# Side-chain swaps in a nanobody designed against a DUF4440 domain protein

The nanobody covers a surface of a DUF4440 domain-containing protein from a Pseudomonadota bacterium where a helix lies beside a stretch of strand.

Target sequence: MKADQVLDDWQRFLNQGDLENIIRLYSDEAILWGTFSNIIRDSSKLIGEYFEELFEKDNLRVDWGTVYPRVYDGFHLYSGTYEFSYTDNKLVTLPARFTFAIGHEKDAVFKILAHHSSLIPNDPEL

Starting nanobody: QVQLQESGGGLVQAGGSLRLSCAASGSSDDIFNMGWYRQAPGKQREFVAISLPSSTNLAGSVKGRFTISRDNAKNTVYLQMNSLEPEDTAVYYCNVHVGSRQYWGQGTQVTVSA

Here is the predicted structure of the unmutated complex.
Amino acid sequence: MKADQVLDDWQRFLNQGDLENIIRLYSDEAILWGTFSNIIRDSSKLIGEYFEELFEKDNLRVDWGTVYPRVYDGFHLYSGTYEFSYTDNKLVTLPARFTFAIGHEKDAVFKILAHHSSLIPNDPEL
Amino acid sequence: QVQLQESGGGLVQAGGSLRLSCAASGSSDDIFNMGWYRQAPGKQREFVAISLPSSTNLAGSVKGRFTISRDNAKNTVYLQMNSLEPEDTAVYYCNVHVGSRQYWGQGTQVTVSA
């Protein structure tokens, strides 16, 4: 699986609420700091709990904004923006910034090694 | 190496339609994403649309009026612009990523008259 296919699959599985398959995109050693949590997820169990709670949101969706790749042999970085949306009595939209580190292990299967995501600051100084 | 050729801009009355094209040539590597940005006079360049290999997104201000598509065999991305408004007047720029590099087109002018 190519690294950019991991990125496409991540969006697809998130938009489908596909818990089992989105978790499989993450390496067993992956670290996730997601948009919706102030707790770093440094194990497969914690990453699973994050998505389990996230998928309780109604009509959850993510849409790409800008995406900037940095491509190295066996290791890719993708930084950019995306926007989460869901229903909580009304439509809620949350623009966010991300970096995915995606690399392959011994079997040449690309996995998410690290995923950091944060809200865009409301009042940026710089 | 990579060269981008935008076309399809012009003058149109409000409510009209235009289709922009951007063809990329000179790349030996697969193009990752292709997209469109626009810049009105005196304003910052803003995101309009992006096409990743199998997914797309559009800016909120153009959803429902614009669509983006790509032809990977021709390395070409299209922006179909319907129900154009004077506020859509801008220079539209194509942007592509190949490997770790990004490339910008020269821009094509779109002018929507009231």

The target's helix contributes Asp4, Leu7, Asp8, Gln11 and Arg12, and its strands contribute Asp63 through Val71 and Tyr78. Numbering is sequential along each chain and follows no antibody scheme. Every structure and outcome here comes from computation, and none from an assay.

Each variant is built on and compared with the baseline, the best design so far. Swapped residues belong to the binder, and their contact partners to the target.

## 1. Pro53 to Phe

Pro53 lies in CDR2 and has no assignable contacts, because the starting design cannot be placed reliably. The swap is predicted to improve binding and becomes the baseline. Phe53 rests against Asp4, Leu7, Asp8 and Trp64, and its ring probably anchors the loop by bridging helix and strand.

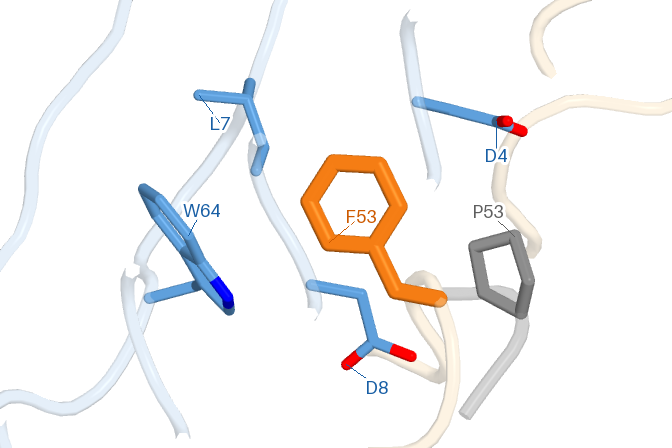
Pro53 to Phe, with the old side chain gray, the new one orange, and target residues Asp4, Leu7, Asp8 and Trp64 blue. Only one of the repeated predictions is pictured each time, with dashes for its possible hydrogen bonds; only those that persist from model to model count as bonds in the text.

## 2. Asn33 to Gln and Leu58 to Ala

Asn33 in CDR1 hydrogen-bonds to the Val67 backbone, while Leu58 in CDR2 has no lasting contact. The modelled interface improves, and both swaps are kept. Gln33 retains the bond and adds packing against Thr66 and Val67, while binder Ile50 gains Thr66 and binder Asn57 gains Asp63. Ala58 stays clear of the target. The longer amide may fit better, but neither swap is isolated.

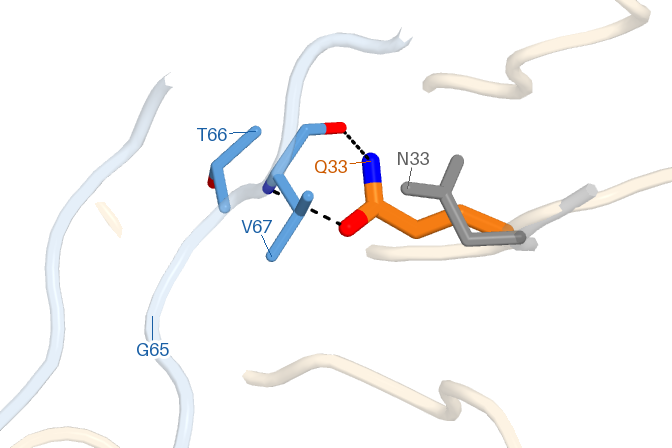
Asn33 to Gln beside target Gly65, Thr66 and Val67.

## 3. Phe32 to Trp and Asn57 to Phe

Phe32 in CDR1 contacts Asp4, Val67, Pro69 and Tyr78. Asn57 in CDR2 touches Asp63 and hydrogen-bonds to the Trp64 backbone. This variant is expected to be a much weaker binder and is discarded. It has no reliable placement. Tryptophan may crowd its site, and a phenyl ring cannot replace an amide's hydrogen bond, so either swap could be responsible.

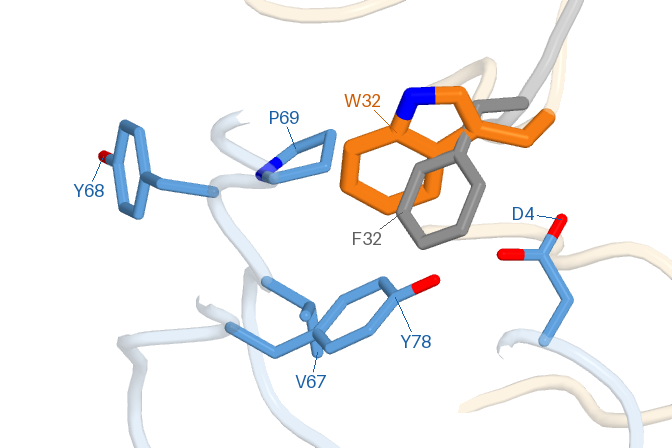
Phe32 to Trp, overlaid on the earlier design's pose, with target Asp4, Val67, Tyr68, Pro69 and Tyr78.

## 4. Phe53 to Leu

Phe53 spans Asp4, Leu7, Asp8 and Trp64. The swap is predicted to be neutral, so the baseline stands. Leu53 keeps the three helix contacts and loses Trp64, suggesting that a large aliphatic group can substitute for the ring.

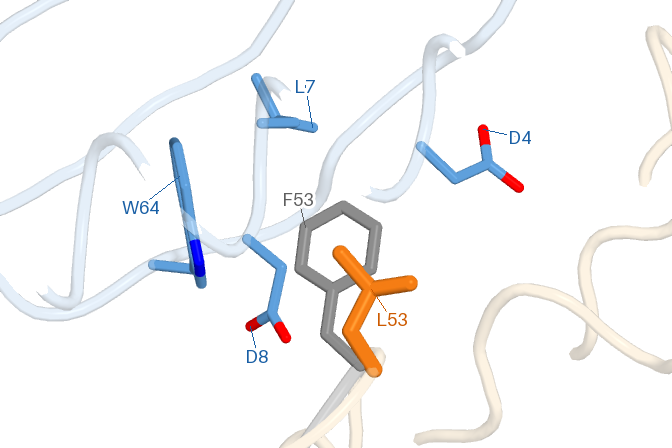
Phe53 to Leu near target Asp4, Leu7, Asp8 and Trp64.

## 5. Phe53 to Leu and Ser100 to Asn

Phe53 bridges the helix and Trp64, while Ser100 in CDR3 touches Arg70 and hydrogen-bonds to the Val71 backbone. Predicted binding is essentially unchanged, and neither swap is adopted. Leu53 again holds only the helix, and Asn100 reproduces both serine contacts, apparently adding nothing.

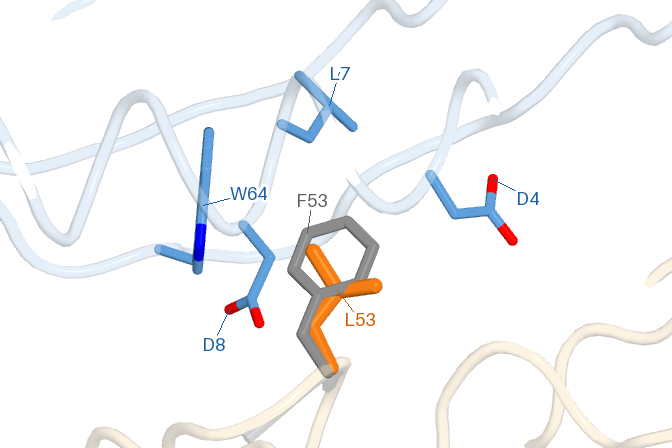
Phe53 to Leu, with target Asp4, Leu7, Asp8 and Trp64 shown.

## 6. Phe53 to Val

Phe53 reaches both Leu7 and Trp64, along with Asp4 and Asp8. The modelled interface deteriorates, and phenylalanine stays. Val53 touches only the two aspartates, and binder Leu52 also loses Trp64. Valine is probably too short to cover the hydrophobic patch at Leu7, which leucine still reaches.

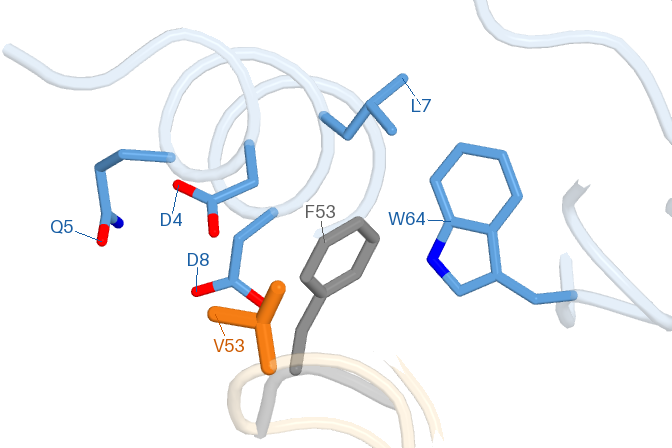
Phe53 to Val among target Asp4, Gln5, Leu7, Asp8 and Trp64.

## 7. Phe32 to Tyr and Gly99 to Tyr

Phe32 sits among Asp4, Val67, Pro69 and Tyr78, and Gly99 in CDR3 grazes Pro69. The pair is predicted to impair binding and is dropped. Tyr32 retains only Asp4 and Pro69. Tyr99 reaches Val71, but binder Ser100 loses its bond to that residue's backbone. Either the hydroxyl at position 32 or the bulk at 99 could disturb the fit.

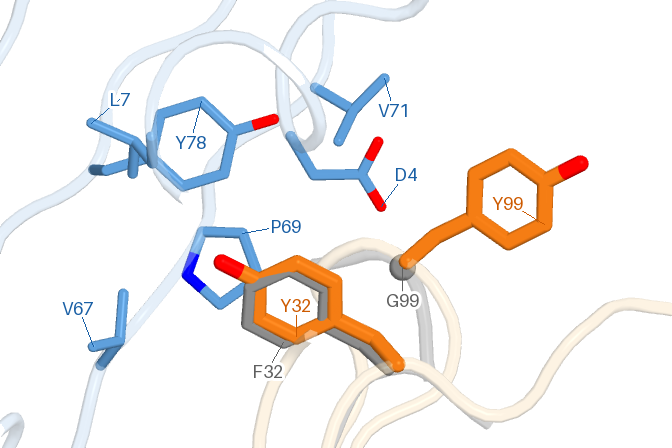
Phe32 to Tyr and Gly99 to Tyr, with target Asp4, Leu7, Val67, Pro69, Val71 and Tyr78.

## 8. Ile50 to Pro

Ile50 in CDR2 lies against Gly65 and Thr66. The swap is predicted to be strongly deleterious and is rejected. The pose shifts, bringing Pro50 to Asp63. Binder Phe47 gains Trp64 and Gly65, and binder Ser51 forms a backbone-to-backbone bond with Trp64. However, binder Leu52 loses Trp64 and Val67, and binder Ser54 loses its bond to Asp8. Proline's constrained backbone likely misaligns the loop.

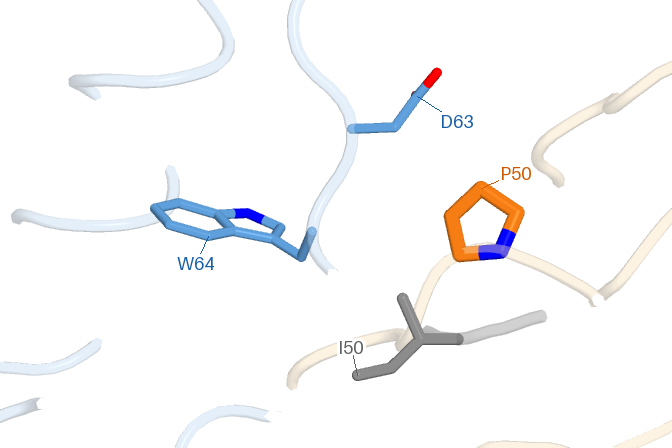
Ile50 to Pro near target Asp63 and Trp64, with the old binder overlaid on the new pose.

## 9. Gln33 to Ala

Gln33 contacts Thr66 and Val67 and hydrogen-bonds to the Val67 backbone. A much weaker binder is expected, so glutamine remains. The variant cannot be placed with confidence. Alanine has neither the reach nor the polar group of an amide, which suggests that bonding to the strand helps set the pose.

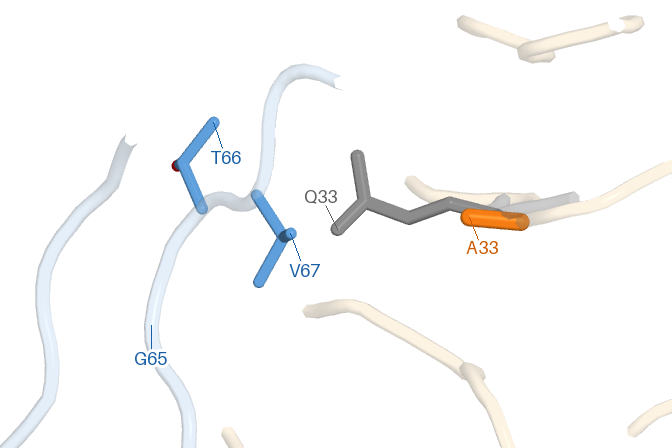
Gln33 to Ala next to target Gly65, Thr66 and Val67.

## 10. His97 to Phe

His97 in CDR3 rests on Tyr68 and Pro69. The modelled interface improves greatly, making this the new baseline. Phe97 keeps both contacts and adds Thr66, while binder Ser100 gains a bond to the Pro69 backbone and loses contact with Arg70. A larger, nonpolar ring probably suits this aromatic and aliphatic surface better than imidazole does.

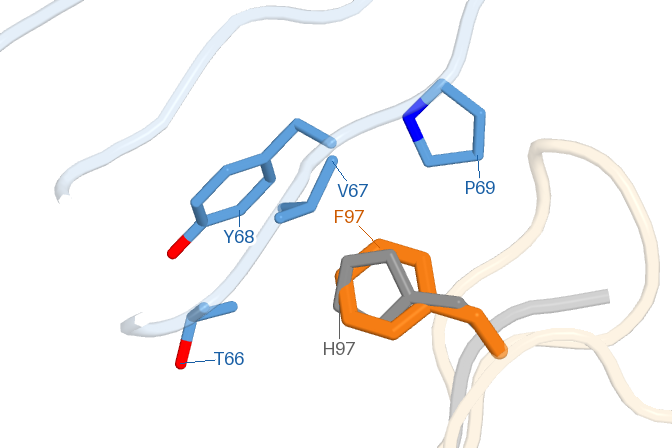
His97 to Phe against target Thr66, Val67, Tyr68 and Pro69.

## 11. Leu52 to Arg and Ser55 to Gly

In CDR2, Leu52 contacts Trp64 and Val67, and Ser55 hydrogen-bonds to Gln11. Together the swaps are predicted to impair binding severely, and neither is kept. Arg52 forms a salt bridge with Asp8 and retains Val67 but not Trp64, and Gly55 makes no lasting contact.

On the binder, Ile50 and Asn57 gain Trp64 and Ser100 regains Arg70, but Ile50 loses Thr66, Phe53 loses Trp64 and Ser54 loses its Asp8 bond. The salt bridge appears not to repay this rearrangement, whichever swap causes it.

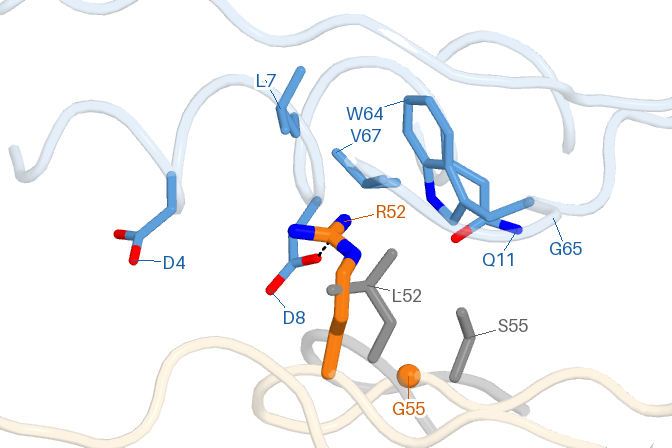
Leu52 to Arg and Ser55 to Gly, with target Asp4, Leu7, Asp8, Gln11, Trp64 and Val67.

## 12. Ser100 to Tyr

Ser100 hydrogen-bonds to the Pro69 backbone. The predicted effect is neutral, and the baseline is unchanged. Tyr100 hydrogen-bonds to Asp4 and contacts Asp4, Pro69 and Val71. Binder Ile50 loses Thr66 and binder Ser54 loses its Asp8 bond, so the gains and losses may cancel.

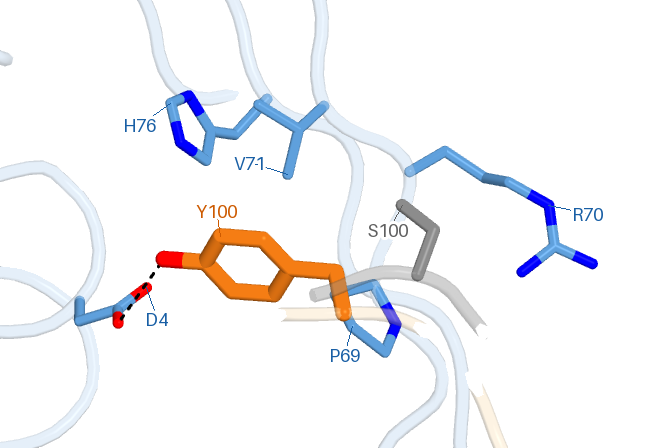
Ser100 to Tyr near target Asp4, Pro69, Arg70, Val71 and His76.

## 13. Leu52 to Ile and Ser100 to Ile

Leu52 touches Trp64 and Val67, and Ser100 bonds to the Pro69 backbone. The variant is expected to be a stronger binder, and both swaps carry forward. Ile52 keeps leucine's partners, while Ile100 trades the hydrogen bond for packing against Pro69 and Arg70. Binder Ser54 gains a backbone bond to Asp8, and binder Gln33 loses its packing but keeps its bond. Better nonpolar fit is plausible, though neither swap can be credited alone.

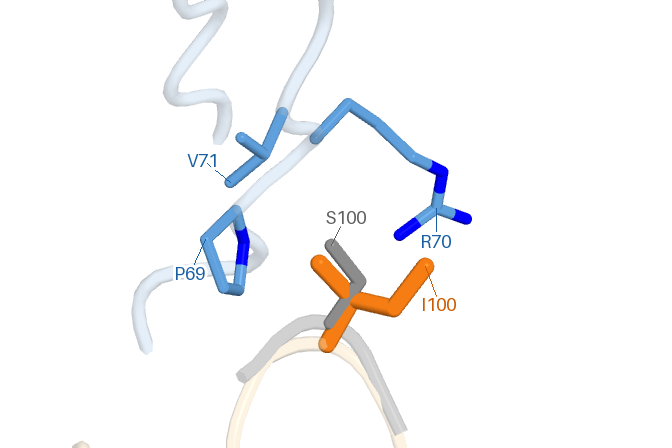
Ser100 to Ile beside target Pro69, Arg70 and Val71.

## 14. Gln33 to Asn and Phe97 to His

Gln33 bonds to the Val67 backbone, and Phe97 covers Thr66, Tyr68 and Pro69. The modelled interface deteriorates sharply, so the baseline holds. Asn33 preserves the bond. His97 also bonds to the Val67 backbone but rests only on Tyr68, and binder Ile100 loses Pro69. Variant 10 suggests that losing the phenyl ring explains much of the decline.

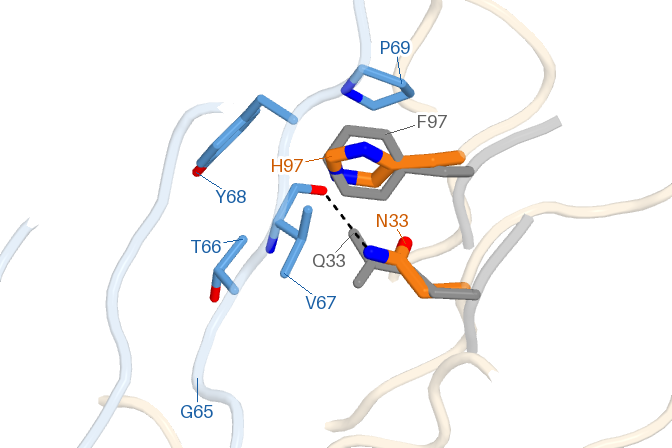
Phe97 to His and Gln33 to Asn along target Gly65 to Pro69.

## 15. Phe97 to Ile

Phe97 lies across Thr66, Tyr68 and Pro69. This swap is predicted to be deleterious and is not retained. Ile97 reaches only Pro69, implying that the site needs a broad, flat ring as well as hydrophobicity.

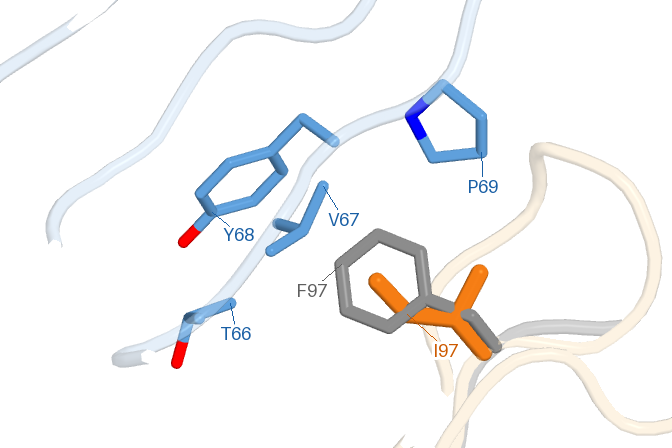
Phe97 to Ile with target Thr66, Val67, Tyr68 and Pro69.

## 16. Phe32 to Leu and Ser55 to Thr

Phe32 contacts Asp4, Val67, Pro69 and Tyr78, and Ser55 bonds to Gln11. The expected result is a weaker binder, and both swaps are dropped. Leu32 touches only Asp4. Thr55 keeps the Gln11 bond and adds packing there, but binder Ser54 loses its backbone bond to Asp8. An underfilled site at position 32 is a likely cause, although threonine may contribute.

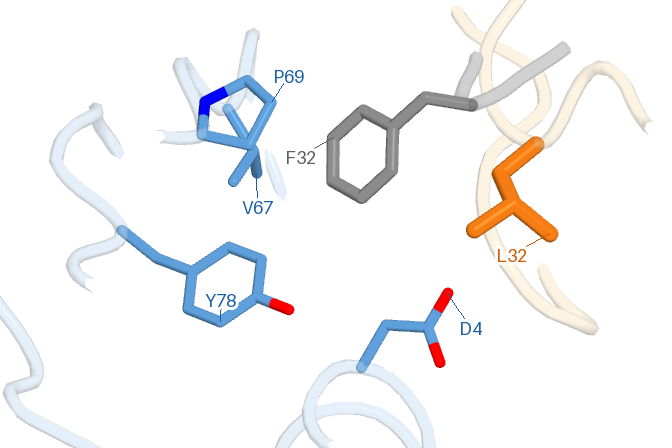
Phe32 to Leu among target Asp4, Val67, Pro69 and Tyr78.

## 17. Ile50 to Leu and Phe97 to Tyr

Ile50 now only brushes Trp64, Gly65 and Thr66, while Phe97 covers Thr66, Tyr68 and Pro69. The pair is predicted to impair binding greatly and is discarded. Leu50 settles against Gly65, and Tyr97 keeps only Tyr68. Reduced coverage by the ring may be responsible, but this variant cannot separate the swaps.

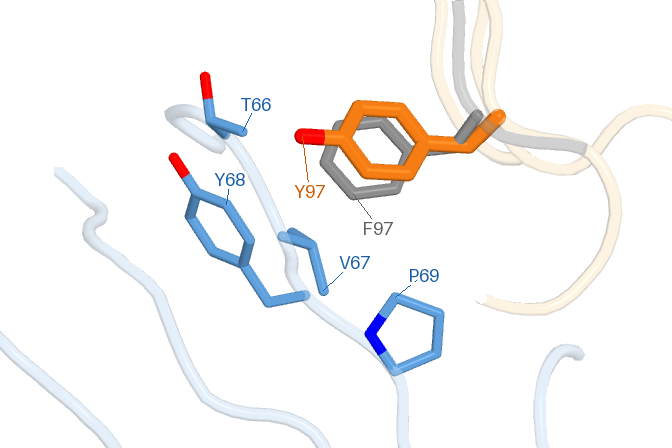
Phe97 to Tyr near target Thr66, Val67, Tyr68 and Pro69.

## 18. Phe97 to Tyr

Here the swap at Phe97, which contacts Thr66, Tyr68 and Pro69, is made alone. The modelled interface deteriorates markedly, and phenylalanine is retained. Tyr97 touches only Pro69. The added hydroxyl probably displaces the ring, and this swap could by itself account for variant 17.

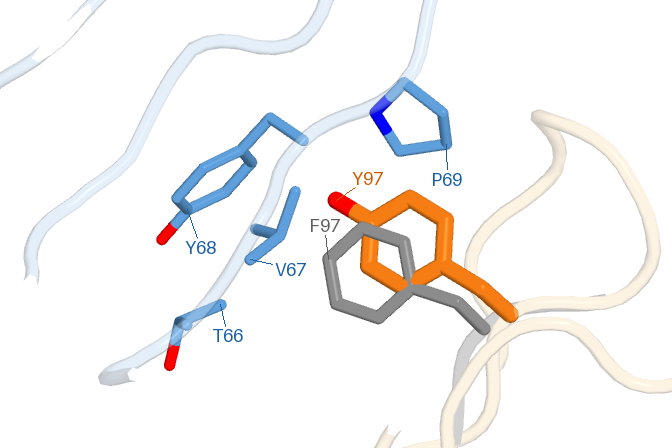
Phe97 to Tyr as a single swap, with target Thr66 to Pro69.

## 19. Ser54 to Gly

Ser54 in CDR2 hydrogen-bonds to Asp8 through both side chain and backbone. Removing its side chain is predicted to impair binding, so serine stays. Gly54 has no lasting contact, and a new salt bridge between binder Lys63 and target Glu83 does not compensate. The hydroxyl likely secures the loop to the helix.

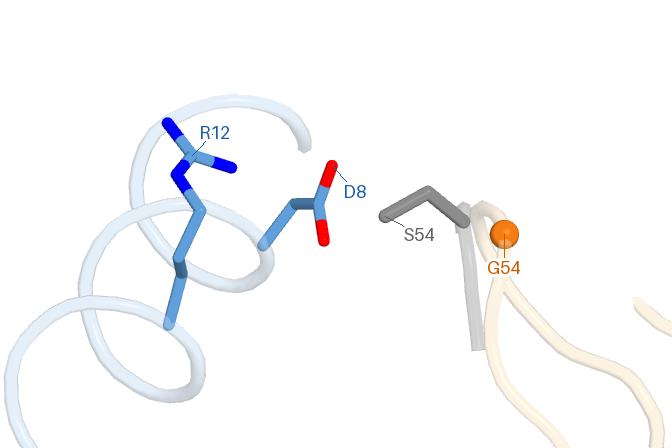
Ser54 to Gly beside target Asp8 and Arg12.

## The final design and what the target favors

The best design is variant 13, which combines Asn33 to Gln, Leu52 to Ile, Pro53 to Phe, Leu58 to Ala, His97 to Phe and Ser100 to Ile. It has a confidently modelled interface and is expected to be a much stronger binder than the start.

Final nanobody: QVQLQESGGGLVQAGGSLRLSCAASGSSDDIFQMGWYRQAPGKQREFVAISIFSSTNAAGSVKGRFTISRDNAKNTVYLQMNSLEPEDTAVYYCNVFVGIRQYWGQGTQVTVSA

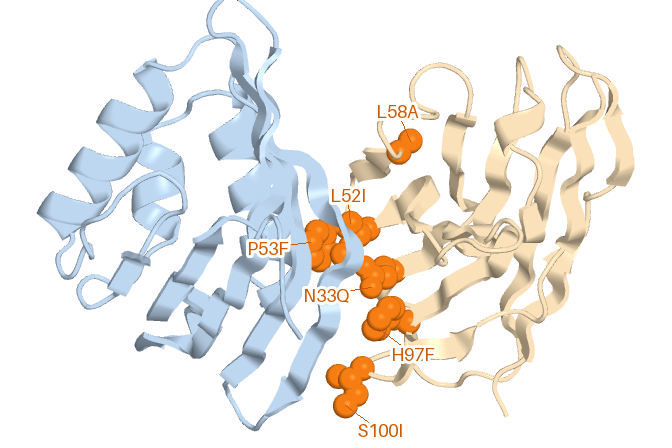
The final complex, with the target pale blue, the binder pale orange and side chains that differ from the start as orange spheres.

The predictions favor three nonpolar anchors on the binder. Position 97 prefers phenylalanine across target Thr66, Tyr68 and Pro69, over histidine, isoleucine or tyrosine. Position 53 needs enough reach for target Leu7, which phenylalanine or leucine provides. Phe32 fits among target Asp4, Val67, Pro69 and Tyr78, although its replacements were tested only alongside other swaps. Binder Ile52 adds packing against Trp64 and Val67, and position 100, near Pro69, accepts varied side chains.

Polar binder residues complete the modelled interface. An amide at 33 bonds to the Val67 backbone, Asn57 to the Trp64 backbone, Ser54 to Asp8, Ser55 to Gln11, and framework Tyr37 to Thr66.

The predictions argue against trimming the side chains at 33 or 54, shortening 53 to valine, placing proline at 50, adding a hydroxyl to the ring at 97, or pursuing a salt bridge at the expense of existing packing and hydrogen bonds.